# Fitting a minibinder to phosphopantetheine adenylyltransferase

An exposed β-strand poses a particular chemical problem. Its backbone offers hydrogen bonds to almost any partner strand, so a binder must distinguish it through the surrounding mixture of hydrophobic, polar and charged side chains. Here the strand belonged to bacterial phosphopantetheine adenylyltransferase, an enzyme of coenzyme A biosynthesis, and the binder was a 92-residue miniprotein. All structures and binding effects were computed, not measured.

Target sequence: MIALYPGSFDPFTIGHEDIISRAAKTFDGLVVGISEDNAKDNFLNYEQRLNLAQVLFSSFSNIQISCFRGLTVDFAKELGAEIIVRGIRNVTDYESESQMAQLNKQLAPSVETIFLNSPDKYRSISSTLVRQIHLLDGDISSFVSPITKDFLLKLK

Starting binder: GFDEFEDDGYLVQIIFESTDDENAPYKYYFKIRIKPADNKDDSEDAYPIIEFQGNRLDEKIFKVVRKLLLVQYGNDKFIDEVIKRLKELAAQ

Predicted complex (target, then binder):
């Protein structure tokens, strides 16, 4: 069974890495789908996010990193993925993710969605928070892996 | 349906629902919460460890859920009991 874990990952957090690790240990194959973001003020471009992911997850033989545009369910069908894995971080994300899962179900009834909650220690961590702390020259060590931290520091 | 039990020092809560309404966005729904049995912090009960929404519920799905829980908790006997209880709710 192949799963898709989609997201912007701008940047990857330890919360993302926890879900990816658990999914990689569960499924025969995992695709980490990096959504292409055309926003002018993106923190990392899609090539930087792709390169970071390839380094972060190099120890897993069953992880593929791919960029995509458009509907997540269309990408899942192209991959032959039967499961979309999503993370839940807070109430707002939960409601938005649940609504997207219901829409995906109507568009692609052969693709199921499993929501995974992060442990409490990761629940408040988001890429937006990491970006804000980093731009203010704060210490992001508690929110990202050392590889991600070093990558971001080299871009300053 | 709802089931709540303690095992291996954890409090486990399972919610399972299904519908025959062909207009519903999904046929099957469940969520599983697992927390230390002595944890009184109700704010953590708002977010399940796993939630499922879908039209397919078969042994492939139960096997995935079992493996996701096993990766996180590492106790086959405990997780087998959780999956057994989930299947019992699904069979009602």
């Amino acid at each position: 069974m192949i799963a898709l874990y989609p997201g912007s990952f701008d940047p990857f957090t330890i919360g993302h890495e926890d879900i990816i690790s658990r999914a990689a240990k569960t499924f025969d194959g995992l695709v980490v789908g990096i959504s292409e973001d055309n926003a002018k003020d993106n923190f990392l471009n899609y090539e930087q996010r792709l390169n970071l992911a390839q380094v972060l997850f190099s120890s897993f033989s069953n992880i593929q990193i791919s960029c995509f545009r458009g509907l997540t369910v269309d990408f899942a069908k192209e991959l032959g993925a039967e499961i979309i894995v999503r993370g839940i971080r807070n109430v707002t994300d939960y409601e938005s993710e649940s609504q997207m899962a219901q829409l995906n179900k109507q568009l692609a009834p052969s693709v199921e969605t499993i929501f995974l909650n992060s442990p409490d220690k990761y629940r408040s961590i988001s890429s937006t928070l990491v970006r804000q702390i980093h731009l203010l020259d704060g210490d992001i060590s508690s929110f990202v892996s050392p590889i991600t931290k070093d990558f971001l520091l080299k871009l300053k | 349906g709802f089931d709540e039990f303690e095992d291996d020092g954890y409090l486990v809560q399972i919610i399972f629902e299904s519908t025959d309404d062909e207009n519903a966005p999904y046929k099957y729904y469940f969520k599983i919460r697992i927390k230390p049995a002595d944890n009184k912090d109700d704010s953590e009960d708002a977010y399940p460890i796993i939630e499922f929404q879908g039209n397919r519920l078969d042994e492939k799905i139960f096997k995935v859920v079992r493996k996701l829980l096993l990766v996180q908790y590492g106790n086959d006997k405990f997780i087998d009991e959780v999956i057994k209880r989930l299947k019992e709710l699904a069979a009602q």

In the starting model, the binder's fourth strand paired with the target's strand from Thr113 to Asn117, while its first helix lay against target Met1, Arg22, Lys25, Thr26 and Phe27. Each variant was made from the running best and compared with it. Mutated residues always belong to the binder.

## Glu51 to Ala

The first variant replaced Glu51, in the pairing strand, with Ala. The glutamate had hydrogen-bonded to target Tyr94 and packed against both Tyr94 and Phe115.

Predicted binding was improved, and Ala51 entered the running best. It kept the packing and backbone pairing with Phe115, while binder Lys31 now reached Tyr94. Holding a carboxylate against aromatic rings may have cost more in lost hydration than its hydrogen bond repaid.

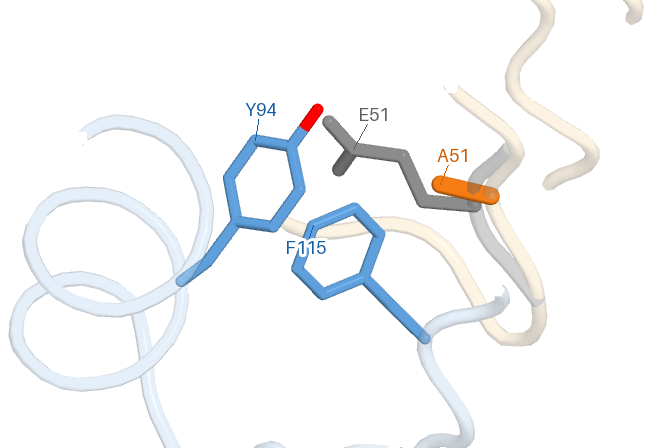
Glu51 to Ala beside target Tyr94 and Phe115, with the old side chain in gray, the new one in orange and target residues in blue. The close-ups each come from a single predicted structure, whose polar contacts are dashed; only those that persist from model to model count as bonds in the text.

## Glu44 to Arg and Ile50 to Thr

Glu44, in a loop, lay near the like charge of target Asp120 but formed a salt bridge with Arg123. Ile50, in the pairing strand, packed against target Ile114 and Leu116. They became Arg and Thr, respectively.

This variant scored below the running best and was dropped. Both new side chains only grazed the target. Losing either the salt bridge or the hydrophobic packing could explain the decline.

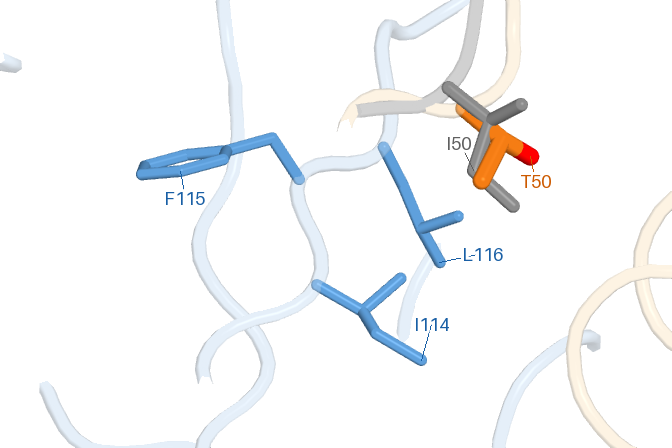
Ile50 to Thr, shown with target Ile114, Phe115 and Leu116.

## Pro48 to Asp and Ile49 to Val

Two neighbors in the pairing strand changed together, Pro48 to Asp and Ile49 to Val. The proline had rested on target Ile88 and Tyr94, and the isoleucine's backbone had paired with Asn117.

By the model, this variant was more likely to bind, and both mutations were carried forward. Asp48 formed a salt bridge with target Arg123, which also gained hydrogen bonds to the backbone of binder Asp45 and Tyr47. Val49 preserved and added to the backbone bonding with Asn117. This polar network plausibly outweighed the lost packing, although the mutations were not tested separately here.

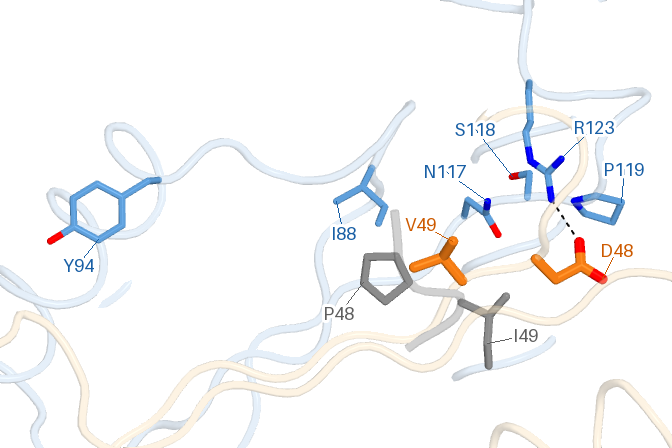
Pro48 to Asp and Ile49 to Val, with target Ile88, Tyr94, Asn117 and Arg123.

## Gln53 to Arg

Farther along the strand, Gln53 packed on target Phe115 and paired through its backbone with Thr113. It was replaced with Arg.

Predicted binding was essentially unchanged, so Gln53 stayed. Arginine kept those contacts and added a salt bridge to target Glu97, perhaps worth little because water competes well for surface charges.

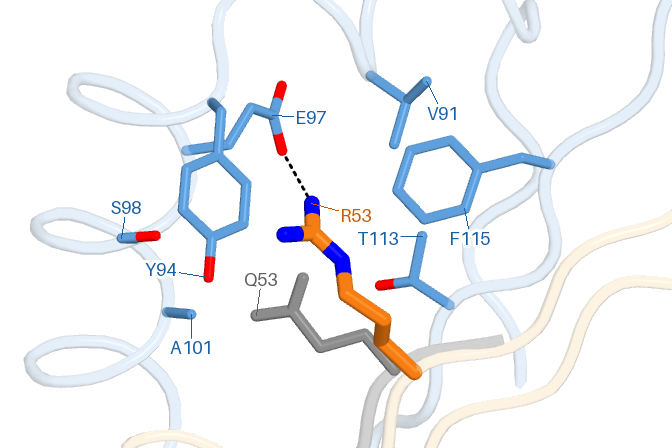
Gln53 to Arg, near target Glu97, Thr113 and Phe115.

## Gln53 to Trp

The same glutamine, with its contacts to target Thr113 and Phe115, was next changed to Trp.

The variant scored about level with the running best and was not kept. The indole packed against target Val91, Glu97 and Phe115, but the backbone pairing with Thr113 disappeared, as did binder Ala51's packing on Phe115. Gains and losses may have canceled.

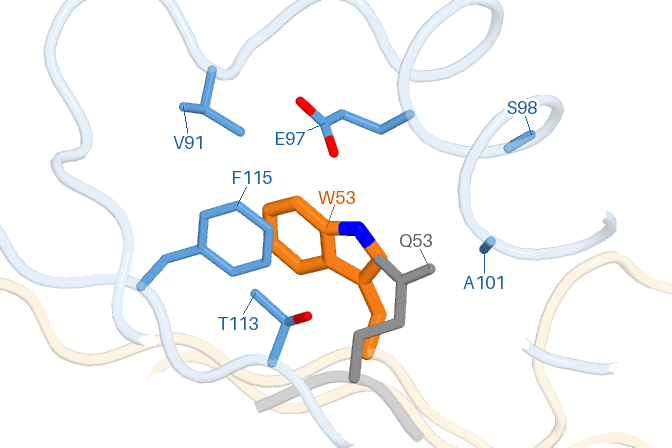
Gln53 to Trp, among target Val91, Glu97, Thr113 and Phe115.

## Arg56 to Tyr

Arg56, in the loop after the pairing strand, formed a salt bridge with target Glu82. This variant put Tyr in its place.

The model found it about as likely to bind, and Arg56 remained. Tyrosine packed on target Glu112 and hydrogen-bonded to it through the backbone, apparently an even trade for the salt bridge.

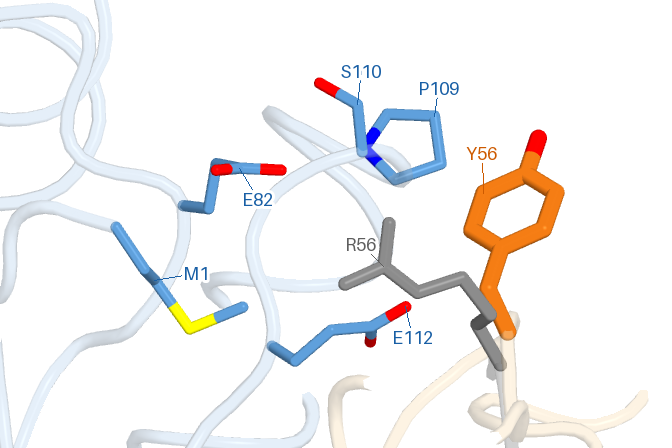
Arg56 to Tyr, with target Glu82 and Glu112.

## Pro25 to His

Pro25, in another loop, only brushed target Gln102 at this stage. It was mutated to His.

Predicted binding held steady, and the proline was retained. Histidine merely skimmed target Gln102, Lys105 and Gln106, suggesting that one marginal contact had replaced another.

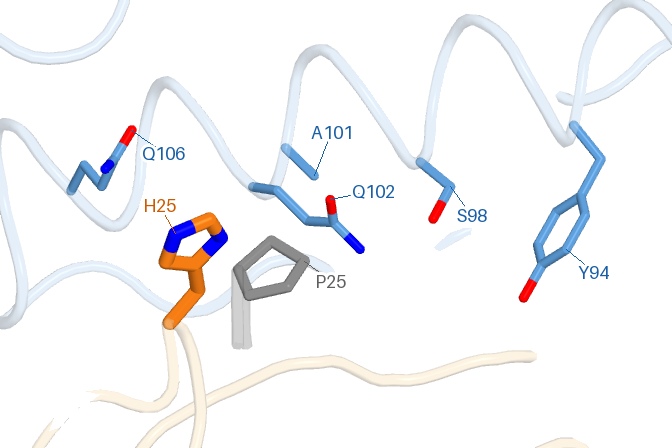
Pro25 to His, near target Gln102 and Gln106.

## Asp8 to Gln and Lys31 to Ile

This variant combined Asp8 to Gln, in a loop, with Lys31 to Ile, in the third strand. Neither old residue had a persistent target contact in the running best.

It scored above its parent and became the running best. Ile31 packed against target Val91 and Tyr94, while Gln8 made no lasting contact. Elsewhere, binder Pro25 settled onto target Ala101 and Lys105, and the backbone of binder Asn23 bonded to Lys105. Covering a hydrophobic patch with isoleucine was the more evident explanation, but a contribution from Gln8 could not be excluded.

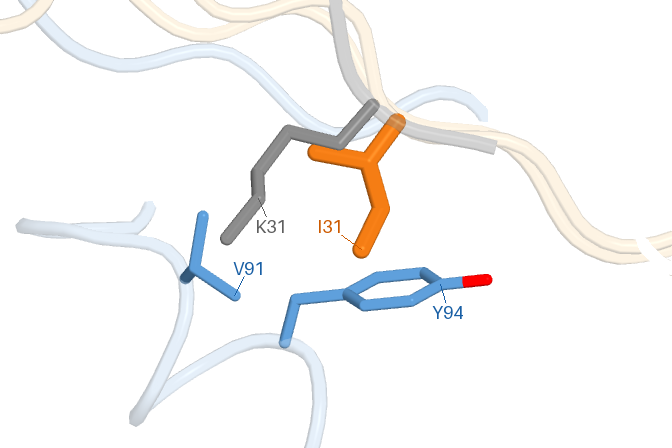
Lys31 to Ile, beside target Val91 and Tyr94.

## Asp48 to Leu and Val49 to Ile

Asp48, the salt-bridge partner of target Arg123, became Leu. Val49, which packed on target Val91 and Asn117, became Ile.

Predicted binding was reduced, and the pair was discarded. Leu48 touched target Pro119 but could not pair with the arginine's charge. Ile49 kept the backbone bonds to Asn117, though it lost contact with Val91. The missing salt bridge was a likely cause, with the caveat that two residues had changed.

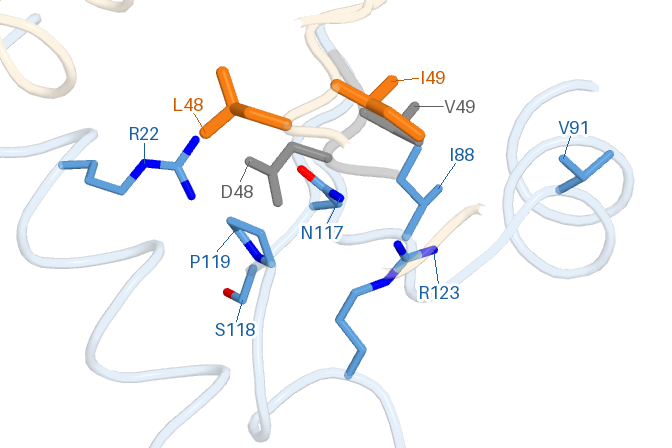
Asp48 to Leu and Val49 to Ile, with target Val91, Asn117, Pro119 and Arg123.

## Gln53 to Ser

Gln53 now hydrogen-bonded to target Ser98, in addition to contacting Thr113 and Phe115. It was shortened to Ser.

The model registered no real difference, so the running best stood. Serine kept the backbone pairing and bonded to target Tyr94 instead of Ser98. With Arg and Trp also tolerated, this position seemed to ask little of its side chain.

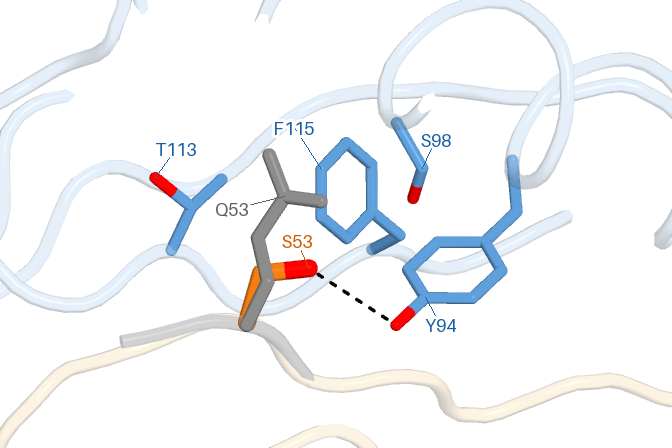
Gln53 to Ser, with target Tyr94, Ser98, Thr113 and Phe115.

## Phe52 to Val and Leu68 to His

Phe52, in the pairing strand, packed on target Glu112 and made a backbone hydrogen bond to Tyr94. Leu68, in the first helix, packed on target Thr26 and Ile114. They were changed to Val and His, respectively.

The resulting design was less likely to bind, by the model, and was set aside. Val52 contacted target Ile114, and His68 contacted Leu116. A smaller side chain at one position and a more polar one at the other may have loosened the hydrophobic packing, though their shares were unresolved.

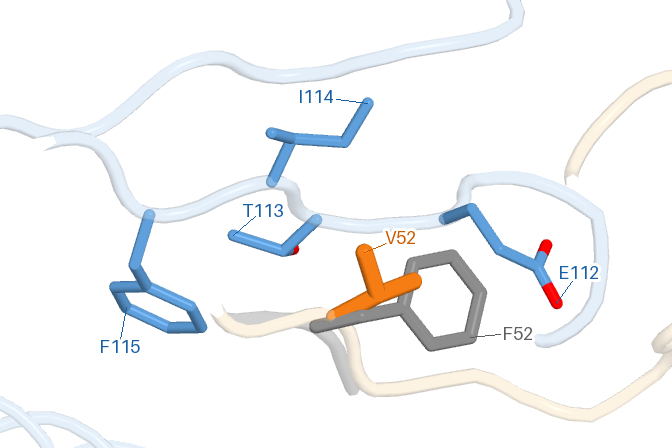
Phe52 to Val, beside target Glu112 and Ile114.

## Phe30 to Ile and Lys60 to Trp

Phe30, in the third strand, scarcely reached target Tyr94. Lys60, in the first helix, packed on target Met1 and formed a salt bridge with Glu82. The variant carried Ile30 and Trp60.

It scored far below the running best and was rejected. Ile30 had no stable target contact. Trp60 lay against target Met1, Glu82, Ile83 and Glu112, placing a bulky neutral ring beside acidic groups. Binder Tyr26 also lost its hold on target Pro109. Either the lost charge pairing or a disturbance of the binder's own packing around position 30 could have been responsible.

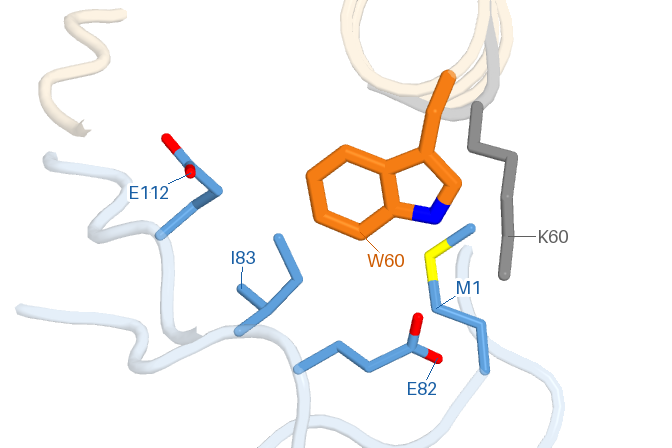
Lys60 to Trp, among target Met1, Glu82, Ile83 and Glu112.

## Pro25 to Ser

Pro25, by now packed against target Ala101, Gln102 and Lys105, was replaced with Ser.

This mutation reduced predicted binding and was not adopted. Serine hydrogen-bonded to target Gln102 and Gln106, but binder Asn23 lost target Lys105 and binder Tyr26 lost Pro109. Proline's rigid ring probably helped seat the loop. The neutral result with His had come earlier, when the proline was hardly engaged.

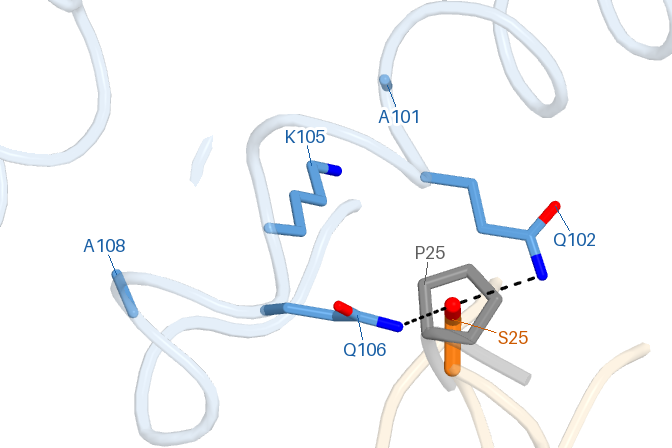
Pro25 to Ser, with target Ala101, Gln102, Lys105 and Gln106.

## Tyr29 to Ala and Asp48 to Glu

Tyr29, in the third strand, lightly touched target Tyr94, Ser98 and Gln102, while Asp48 paired with target Arg123. They became Ala and Glu, respectively.

The variant fell below the running best, which was retained. Glu48 preserved the salt bridge, Ala29 had no consistent target contact, and binder Pro25 and Tyr26 lost contacts. Removing the tyrosine ring may have left their loop unsupported, or the longer acid may have fitted less well.

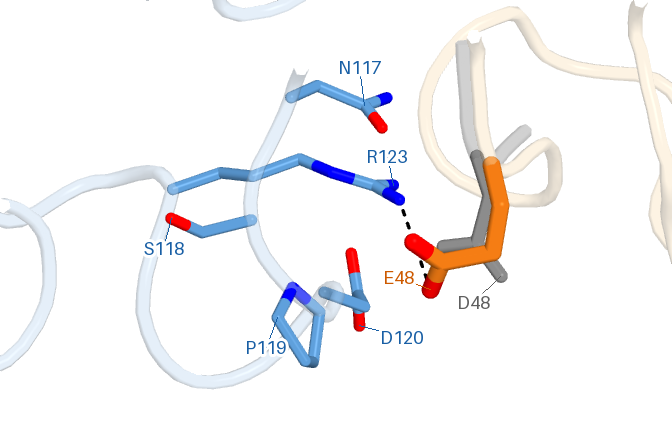
Asp48 to Glu, near target Asp120 and Arg123.

## Val49 to Ile

Val49, which touched target Val91 and bonded through its backbone to Asn117, was changed to Ile on its own.

Predicted binding stayed about the same, and Val49 was kept. Isoleucine maintained those contacts and also reached target Asn90. This neutral result pointed to position 48 as the likelier source of both the earlier gain with Asp and the loss with Leu.

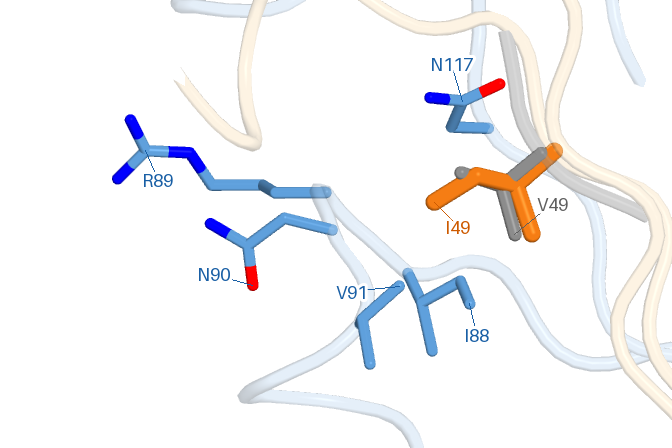
Val49 to Ile, with target Asn90, Val91 and Asn117.

## The resulting design

The best design overall carried Asp8 to Gln, Lys31 to Ile, Pro48 to Asp, Ile49 to Val and Glu51 to Ala. It scored far above the starting binder, and its interface was predicted with confidence.

Final binder: GFDEFEDQGYLVQIIFESTDDENAPYKYYFIIRIKPADNKDDSEDAYDVIAFQGNRLDEKIFKVVRKLLLVQYGNDKFIDEVIKRLKELAAQ

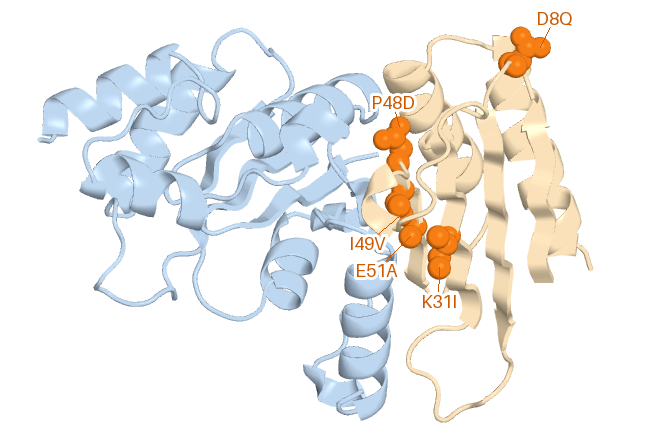
The final complex, with the target in pale blue, the binder in pale orange and side chains differing from the start as orange spheres.

## What the target asked of a binder

The predictions favored a strand paired with target Thr113, Phe115 and Asn117 through binder positions 53, 51 and 49. Position 51 did better with a small nonpolar side chain than with glutamate, position 49 accepted Val or Ile, and position 53 tolerated very different residues. Around this strand, the preferred design placed Asp48 opposite target Arg123, a hydrophobic residue at 31 over target Val91 and Tyr94, and Pro25 against the target helix bearing Ala101 and Lys105.

The model also favored keeping hydrophobic Ile50, Phe52 and Leu68, aromatic Tyr29 and Phe30, acidic Glu44, and Lys60 opposite target Glu82, although all of that evidence came from paired mutations. The changes to avoid, by these predictions, were those that traded a seated hydrophobic group for a polar one or removed the charged partners at 48 and 60. Added bulk or an extra surface salt bridge at 53 brought no predicted benefit.